# Substitutions in a nanobody against the IS200/IS605 family transposase of *Leptospira kmetyi*

The target is an IS200/IS605 family transposase from *Leptospira kmetyi*; the chain shown may be one domain of it.

Target sequence: MKIIKLDKIKRKSRLTHSEYRNDYHLMFATKSYNPWLNPLLIIRIRILFREKAEELNLKLYLVNGFKNHIHVLLSIPPTITISNTVRHLKGYSSRVLGKKKFWKEGYLIQSIGEKDFALAFSNIQNQAKYHRNRSAQNEIREFLKSA

Starting nanobody, numbered, like the target, sequentially along the chain shown: QVQLVESGGGLVQAGDSLRLSCAASGRTSRTRLAGWFRQALGKEREFVAVITLSDGYTYYTDSVKGRFTISRDNAKNTVYLQMNSLKPEDTAVYYCARRGGKLRGDVDSPDAYDYWGQGTQVTVSS

A model of the two together, with the target as the first chain:
């Protein structure tokens, strides 16, 4: 539950006591859903997203993926927009990997409440097990239902 | 800036287990990736296993999957390689490595790593 008090907002320049919970499940795909992501490339992407998250002061909880899509569980502070966050993650990784059109345009994002966090974390962590019987299209469909 | 010291090698028989340790010291806060490589006599250094230090994601070369386990203890700045069901083909000098700078190359390539230990010999007799 987010609680925003007006007196805390009015004192932004002097207050360090503001509380927020801005956790998100972010998902996006490779260009044309090409199955370019292997375990070694996912390791590179995890490192690159960590580096960018530290630069942007994001809390990065988890990055994982399978074949043609990436899941990111993160907290985005109110000082940066969702769209800028995604642009930085995609752009940085695409440049370092040397592939200008590595990622498909667009993304899916959903805020995550406290009760759903542990399940989301577990599902993202176990991507290979999840996809033994499911496709990326099925996962995208399930993601949209939980919105 | 980062020093790595391997330990735990030795002479064992096929089927035995060994646990290698890689203690890190110095400016370790920027190292995000740690791995184990091995080099048999007359061969190139080859990838064995890798772990991401922040979140513990692991990957193994096919020949050691199910037998070897890489792990880390960030509080002790130490990375381990538990080697079970050892085979004579596992005989090699084992090196631990860490990436310190910008990520370049594939994580199963020695070129991706900036810091290396001096190695520890593992010999598996038949």
């Amino acid at each position: 539950m987010k609680i925003i008090k007006l007196d805390k907002i009015k004192r932004k320049s002097r207050l360090t006591h503001s509380e927020y919970r801005n956790d998100y499940h972010l998902m996006f795909a490779t260009k044309s859903y090409n199955p370019w992501l292997n375990p070694l490339l996912i390791i590179r992407i995890r490192i690159l997203f960590r580096e960018k998250a530290e630069e942007l002061n994001l809390k990065l909880y988890l990055v994982n993926g399978f074949k043609n899509h990436i899941h990111v569980l993160l907290s985005i502070p109110p000082t940066i927009t969702i769209s800028n966050t995604v642009r930085h993650l995609k752009g940085y990784s695409s440049r370092v990997l040397g592939k200008k059109k590595f990622w498909k345009e667009g993304y899916l994002i959903q805020s995550i409440g406290e009760k759903d966090f542990a399940l989301a974390f577990s599902n993202i962590q176990n991507q290979a097990k999840y996809h033994r019987n499911r496709s990326a299209q099925n996962e995208i469909r399930e993601f949209l239902k939980s919105a | 800036q980062v020093q790595l010291v391997e330990s735990g090698g030795g002479l064992v028989q096929a089927g035995d287990s060994l646990r290698l340790s890689c203690a890190a010291s110095g400016r370790t806060s920027r190292t995000r990736l740690a791995g184990w490589f091995r080099q048999a006599l007359g061969k190139e250094r080859e990838f064995v296993a890798v772990i991401t230090l922040s979140d513990g994601y692991t990957y193994y070369t096919d020949s050691v999957k199910g037998r070897f386990t890489i792990s880390r203890d960030n509080a002790k700045n130490t990375v381990y390689l538990q080697m079970n069901s050892l085979k004579p083909e596992d005989t090699a000098v084992y090196y631990c490595a860490r990436r310190g700078g910008k990520l370049r190359g594939d994580v199963d390539s020695p070129d991706a790593y900036d810091y290396w230990g001096q190695g520890t010999q593992v010999t598996v007799s038949s």

Every structure and every outcome below is computed, read from models of the nanobody on its target, and none has been measured.

## The middle of CDR2

Round 1 makes a single substitution in CDR2, V50K. It comes out far behind the starting design in the prediction, so the starting design remains the running best. V50 sits at the margin of the interface, making only slight contact with the target's I43. With K50 the model no longer settles on a pose that can be trusted, so no new contacts can be read. A likely reason is charge: lysine brings a positive group towards a greasy isoleucine, on a face of the target that already carries several arginines.

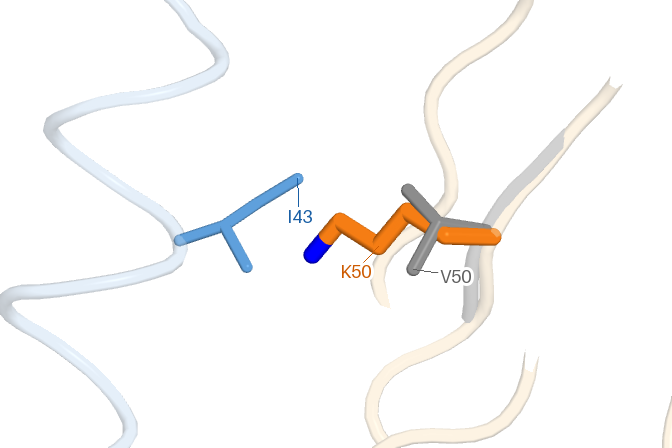
Close-up of V50K, with the old side chain in gray, the new one in orange and the target's I43 in blue; the variant is laid onto the earlier design's pose. The close-ups each come from a single predicted structure, whose polar contacts are dashed; a bond that most other predictions lack is treated as absent in the text.

Round 2 combines V50I and D55E in CDR2 with D108N in CDR3. The trio comes out level with the running best in the prediction and is not carried forward. I50 touches the target's I43 as lightly as V50 does, and N108 still packs against the target's L40, as D108 does. The clearer change is at position 55, where D55 forms a salt bridge with the target's R46, while E55 pairs with R50 and packs against it. Elsewhere, Y57 gains the target's I4 and V107 gains R44, but S54 loses its hydrogen bond to R50 and R99 its salt bridge with E51. These gains and losses may roughly cancel.

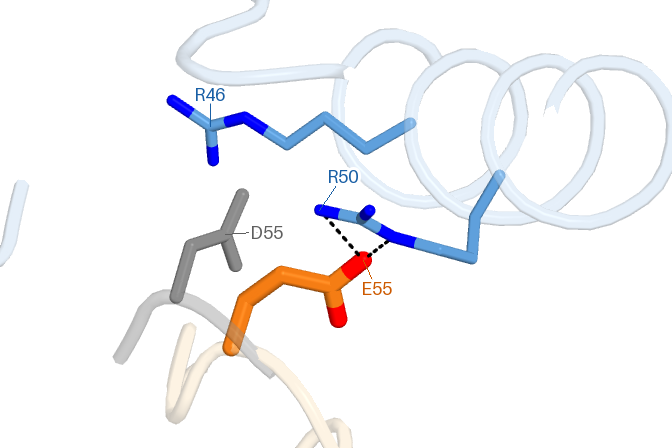
Close-up of D55E with the target's R46 and R50.

## CDR3 positions 103 and 108, with partners in CDR1 and CDR2

Round 3 introduces three aromatic side chains: R32Y in CDR1, and L103Y and D108W in CDR3. The result comes out far behind in the prediction, and the starting design stays the running best. Before the change, R32 packs against the target's E51 and forms salt bridges with E51 and E54, L103 packs against R44 and L48, and D108 lies against L40. Afterwards the model offers no reliable pose. The added bulk at 103 and 108 may be hard to accommodate, but with three substitutions made at once, the loss cannot be pinned on any of them.

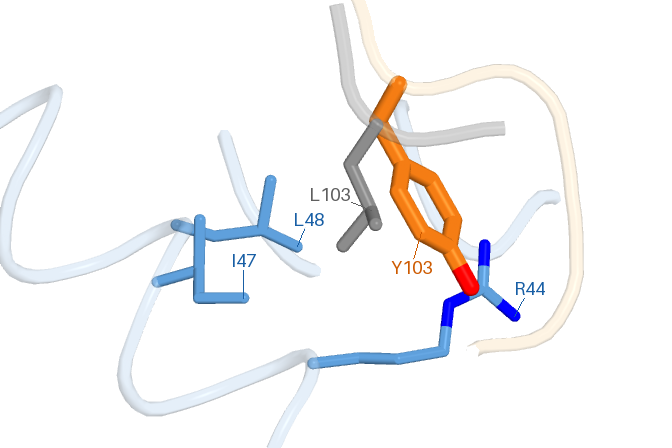
Close-up of L103Y with the target's R44, I47 and L48, the variant laid onto the earlier design's pose.

Round 4 returns to two of those positions with different chemistry, pairing Y57Q in CDR2 with L103E and D108M in CDR3. This combination also comes out far behind in the prediction, and nothing is kept. In the running best, Y57 packs against the target's I43 and R46, L103 against R44 and L48, and D108 against L40. Once more the model yields no dependable pose for the variant. Q57 and E103 put polar or charged groups where a ring and a greasy side chain had packed, which may contribute, though the three effects cannot be separated.

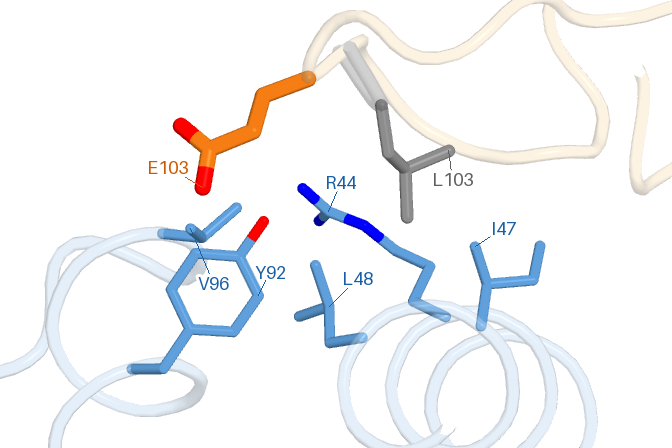
Close-up of L103E with the target's R44, I47, L48, Y92 and V96, the variant laid onto the earlier design's pose.

## Position 59 at the edge of CDR2

Round 5 tests one substitution near the end of CDR2, Y59N. It comes out behind in the prediction, by a plain margin rather than a collapse, and the running best is unchanged. Y59 lays its ring against the target's P39 and L40. N59 keeps only the contact with L40, and although V107 now also packs against the target's R44, that does not make up the difference. Asparagine is smaller and more polar than tyrosine, so it probably covers this greasy patch less well.

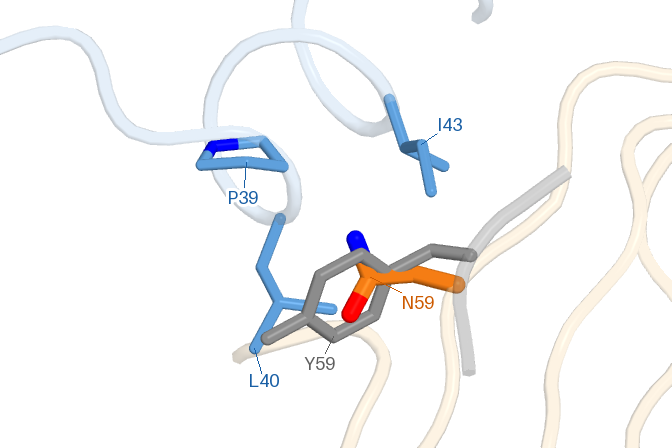
Close-up of Y59N with the target's P39, L40 and I43.

## Position 105 in CDR3

Round 6 changes a single CDR3 residue, G105E. It comes out ahead in the prediction, and the design carrying E105 becomes the running best. The binder's backbone at 105 makes a hydrogen bond to the target's R44 both before and after, so that contact is not what changes. R104 gains a backbone hydrogen bond to R44 as well, while L103 gives up its packing on L48. No direct contact is listed for the new side chain itself; the inference is that its negative charge suits surroundings rich in arginine.

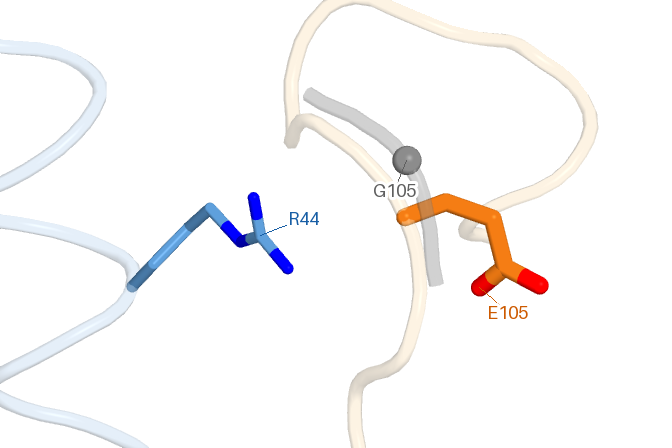
Close-up of G105E with the target's R44.

## CDR1 and the tip of CDR2

Round 7 builds on E105 with three substitutions: T31F and R32S in CDR1, and D55E in CDR2. The set comes out ahead in the prediction, and all three join the running best. Neither T31 nor F31 has a steady contact with the target. At 32, the arginine packs against the target's I47 and E51 and forms a salt bridge with E54; serine keeps only the packing on I47. At 55, the salt bridge moves from the target's R46 to R50, and E55 also packs against I4 and R50.

CDR3 shifts too. L103 gains a backbone hydrogen bond to the target's E51, and R104 gains a hydrogen bond to Y92 and packing on V96, while Y57 loses I43. The longer acidic side chain at 55 may help by reaching R50, but the gain belongs to the trio, and no round isolates its source.

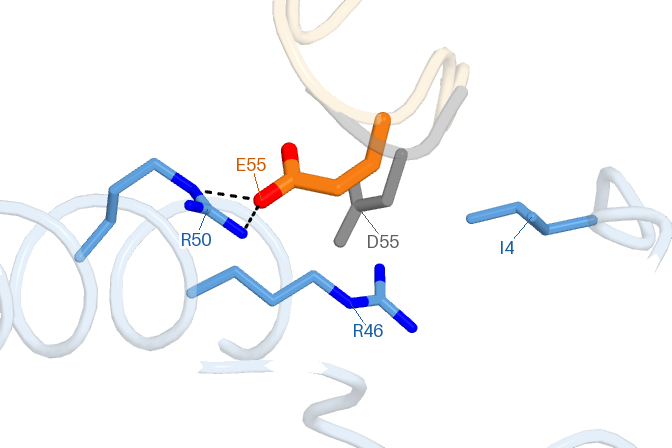
Close-up of D55E with the target's I4, R46 and R50.

Round 8 applies G56D and Y57F in CDR2 together with L103A in CDR3. It comes out far behind in the prediction, and the running best holds. G56 has only a slight contact with the target's K2, and D56 finds no steady partner. F57 keeps its packing on R46 but loses I4. A103 still packs against R44 and I47, though its backbone hydrogen bond moves from E51 to R44. Further contacts vanish around them: T52 with I47, R104's hydrogen bond with Y92, and V107 with R44. Alanine's smaller size may loosen the packing at 103, but the other two substitutions share the blame.

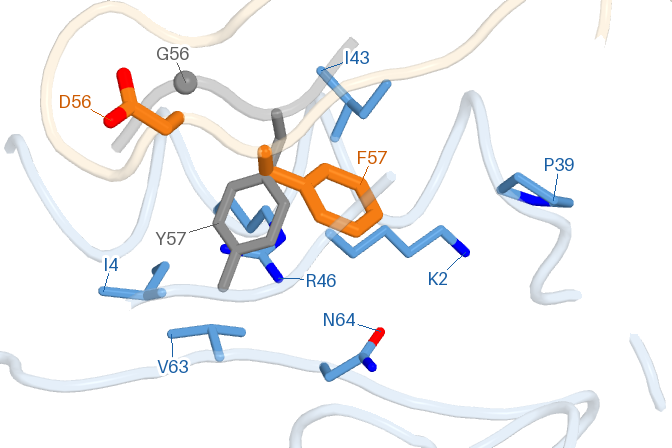
Close-up of Y57F and G56D with the target's K2, I4, P39, I43, R46, V63 and N64.

## The core of CDR3

Round 9 replaces one arginine in CDR3, R104W. The variant comes out far behind in the prediction and is dropped. R104 is among the busiest residues of the running best: it forms a salt bridge with the target's E51, a hydrogen bond to Y92 and a backbone hydrogen bond to R44, and it packs against V96. With W104 no trustworthy pose emerges. Tryptophan has no positive charge with which to answer E51, which is a plausible part of the loss.

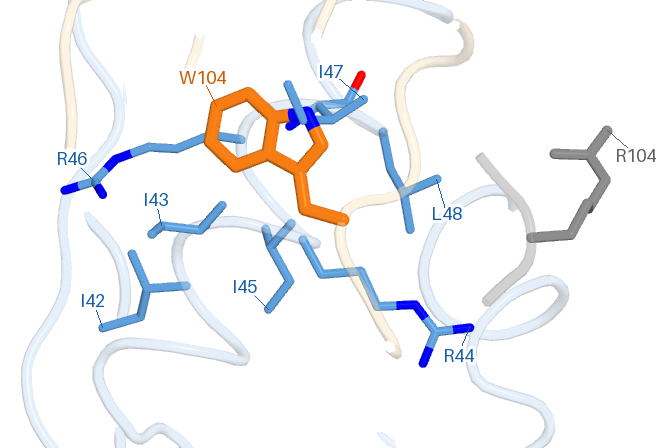
Close-up of R104W with the target's I42, I43, R44, I45, R46, I47 and L48, the variant laid onto the earlier design's pose.

Round 10 joins T52S in CDR2 to K102I and L103F in CDR3. Together they come out far behind in the prediction, leaving the running best as it was. In that design T52 packs against the target's I47, K102 lies against E51, and L103 packs against R44 and I47 while its backbone bonds to E51. The variant has no pose firm enough to interpret. K102I removes a positive charge beside the acidic E51, which may hurt, but this round cannot say how much each substitution matters.

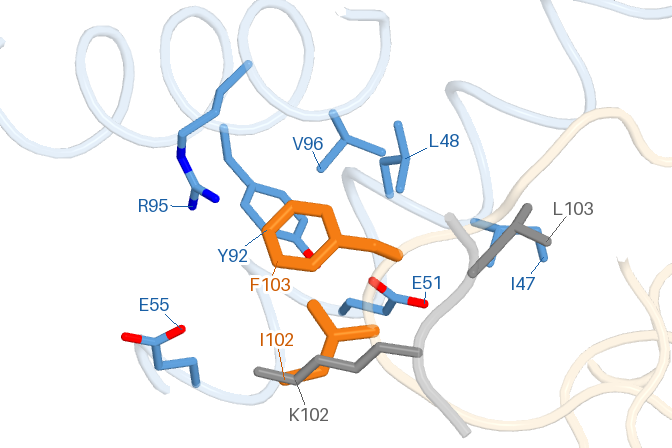
Close-up of L103F and K102I with the target's I47, L48, E51, E55, Y92, R95 and V96, the variant laid onto the earlier design's pose.

Round 11 makes one substitution further along CDR3, V107Y. It comes out far behind in the prediction, and V107 stays. On paper the contacts look no poorer: Y107 packs against the target's L40, I43 and R44, just as V107 does, and its side chain adds a hydrogen bond to the backbone of L40. The binder, however, adopts a different pose. Tyrosine's greater bulk may not fit the original arrangement, and the contacts at this one position do not capture the cost.

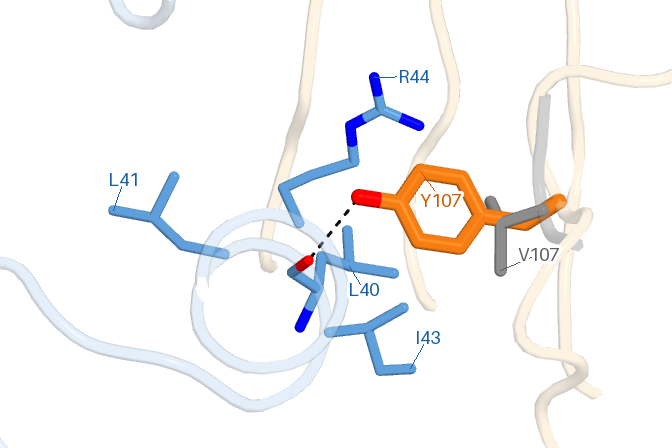
Close-up of V107Y with the target's L40, L41, I43 and R44, the old binder laid onto the new pose.

Round 12 revisits position 105 with E105D. It comes out level in the prediction, so E105 is retained. The backbone hydrogen bond to the target's R44 is the same with either residue. Both side chains are negatively charged, and that shared charge probably explains why the shorter one does about as well.

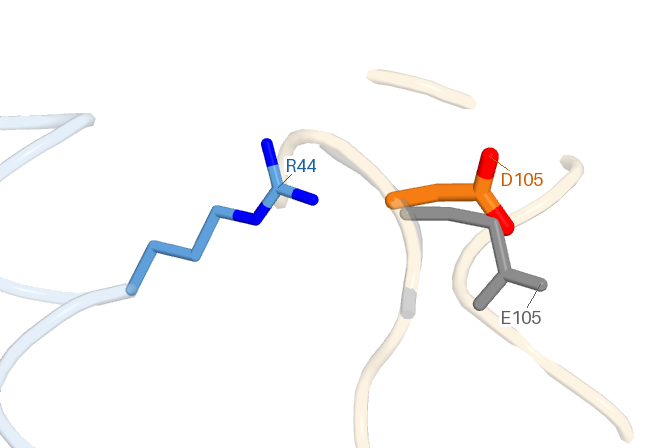
Close-up of E105D with the target's R44.

Round 13 tests position 103 by itself, with L103W. It comes out far behind in the prediction, and L103 remains in the running best. The leucine packs against the target's R44 and I47, and its backbone bonds to E51; with W103 there is no reliable pose to compare. Because nothing else changes, the loss here can be assigned to this substitution. Tryptophan is much larger than leucine, so crowding is a reasonable guess.

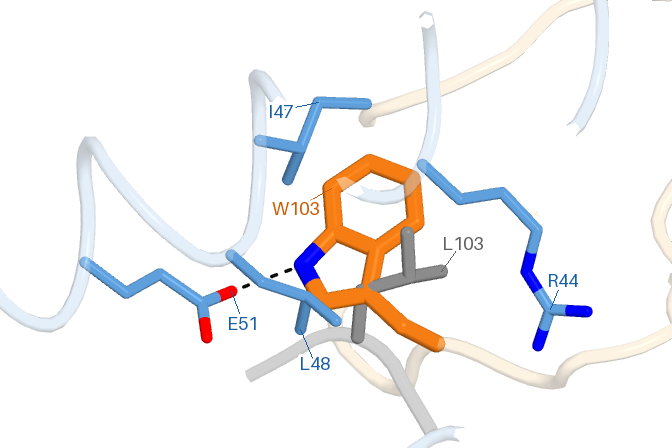
Close-up of L103W with the target's R44, I47, L48 and E51.

## From the R50 side of CDR2 to R44

Round 14 combines S54R and Y57F in CDR2 with D108G in CDR3. The trio comes out behind in the prediction and is not carried forward. S54 packs against the target's R50. R54 does too, and gains a salt bridge with the target's E54, but it also places like charge close to R50. F57 keeps R46 and exchanges I4 for L62. G108 loses the packing on L40 that D108 provides. The clash of charge at 54 and the missing side chain at 108 may both weigh against the variant, though their shares are unknown.

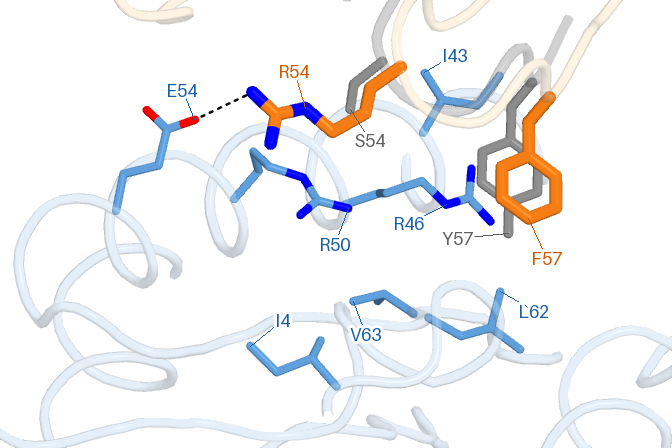
Close-up of Y57F and S54R with the target's I4, I43, R46, R50, E54, L62 and V63.

Round 15 makes a single CDR3 substitution, D106P. It comes out ahead in the prediction, and P106 enters the running best. D106 forms a salt bridge with the target's R44; P106 gives that up and packs against the same arginine instead. Losing a salt bridge would not by itself suggest a gain, and the contacts do not explain this one.

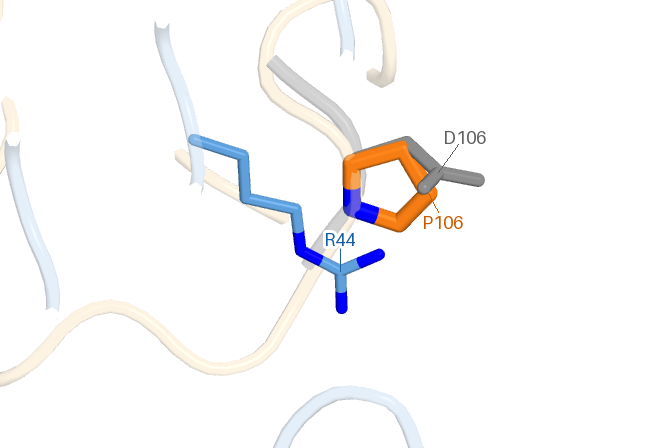
Close-up of D106P with the target's R44.

The overall best is therefore the design from round 15, which carries T31F, R32S, D55E, G105E and D106P. It comes out far ahead of the starting nanobody in the prediction, with a confidently modelled interface.

Overall best design: QVQLVESGGGLVQAGDSLRLSCAASGRTSRFSLAGWFRQALGKEREFVAVITLSEGYTYYTDSVKGRFTISRDNAKNTVYLQMNSLKPEDTAVYYCARRGGKLREPVDSPDAYDYWGQGTQVTVSS

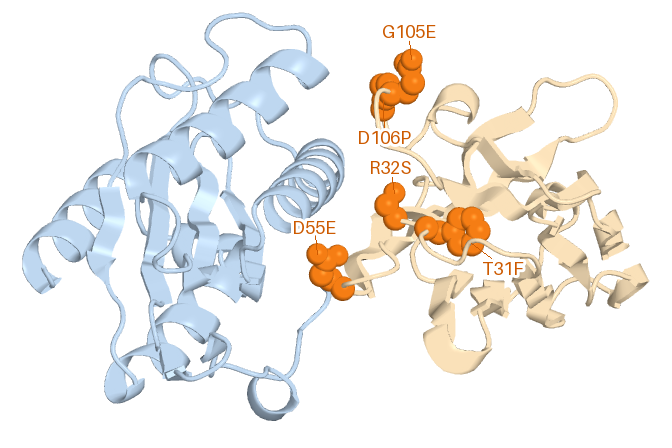
The whole final complex, with the target in pale blue, the binder in pale orange and the side chains that differ from the start as orange spheres.

## What this target wants from a binder

The predictions favor a binder that sets greasy side chains against the target's P39, L40, I43 and I47 and meets the charged residues around them with opposite charge. CDR3 carries much of this. Position 103 favors leucine: tryptophan alone fails badly, and tyrosine, glutamate, alanine and phenylalanine all appear in combinations that fall far behind. Position 104 favors arginine over tryptophan, with the target's E51, Y92 and V96 within reach. Position 107 favors compact valine over tyrosine.

At 105 an acidic side chain is favored over glycine, and glutamate and aspartate come out level. At 106 proline is favored over aspartate, for reasons the contacts leave open. At 108, aspartate and asparagine both pack against L40, and asparagine appears in a trio that holds level; tryptophan, methionine and glycine occur only in losing combinations, so their own effects are unproven.

In CDR2, tyrosine at 59 is favored over asparagine for covering P39 and L40. Tyrosine at 57 is the safer choice, although its replacements were never tested alone. Position 50 should avoid lysine, while isoleucine appears tolerable. Glutamate at 55 pairs with the target's R50 in both combinations that include it, one level and one ahead, so it is promising rather than proven. The same caution covers phenylalanine at 31 and serine at 32, which arrive together with it.

What the predictions advise against is extra positive charge near the target's arginines, and added bulk at positions 103 and 107, where the pose seems easily upset.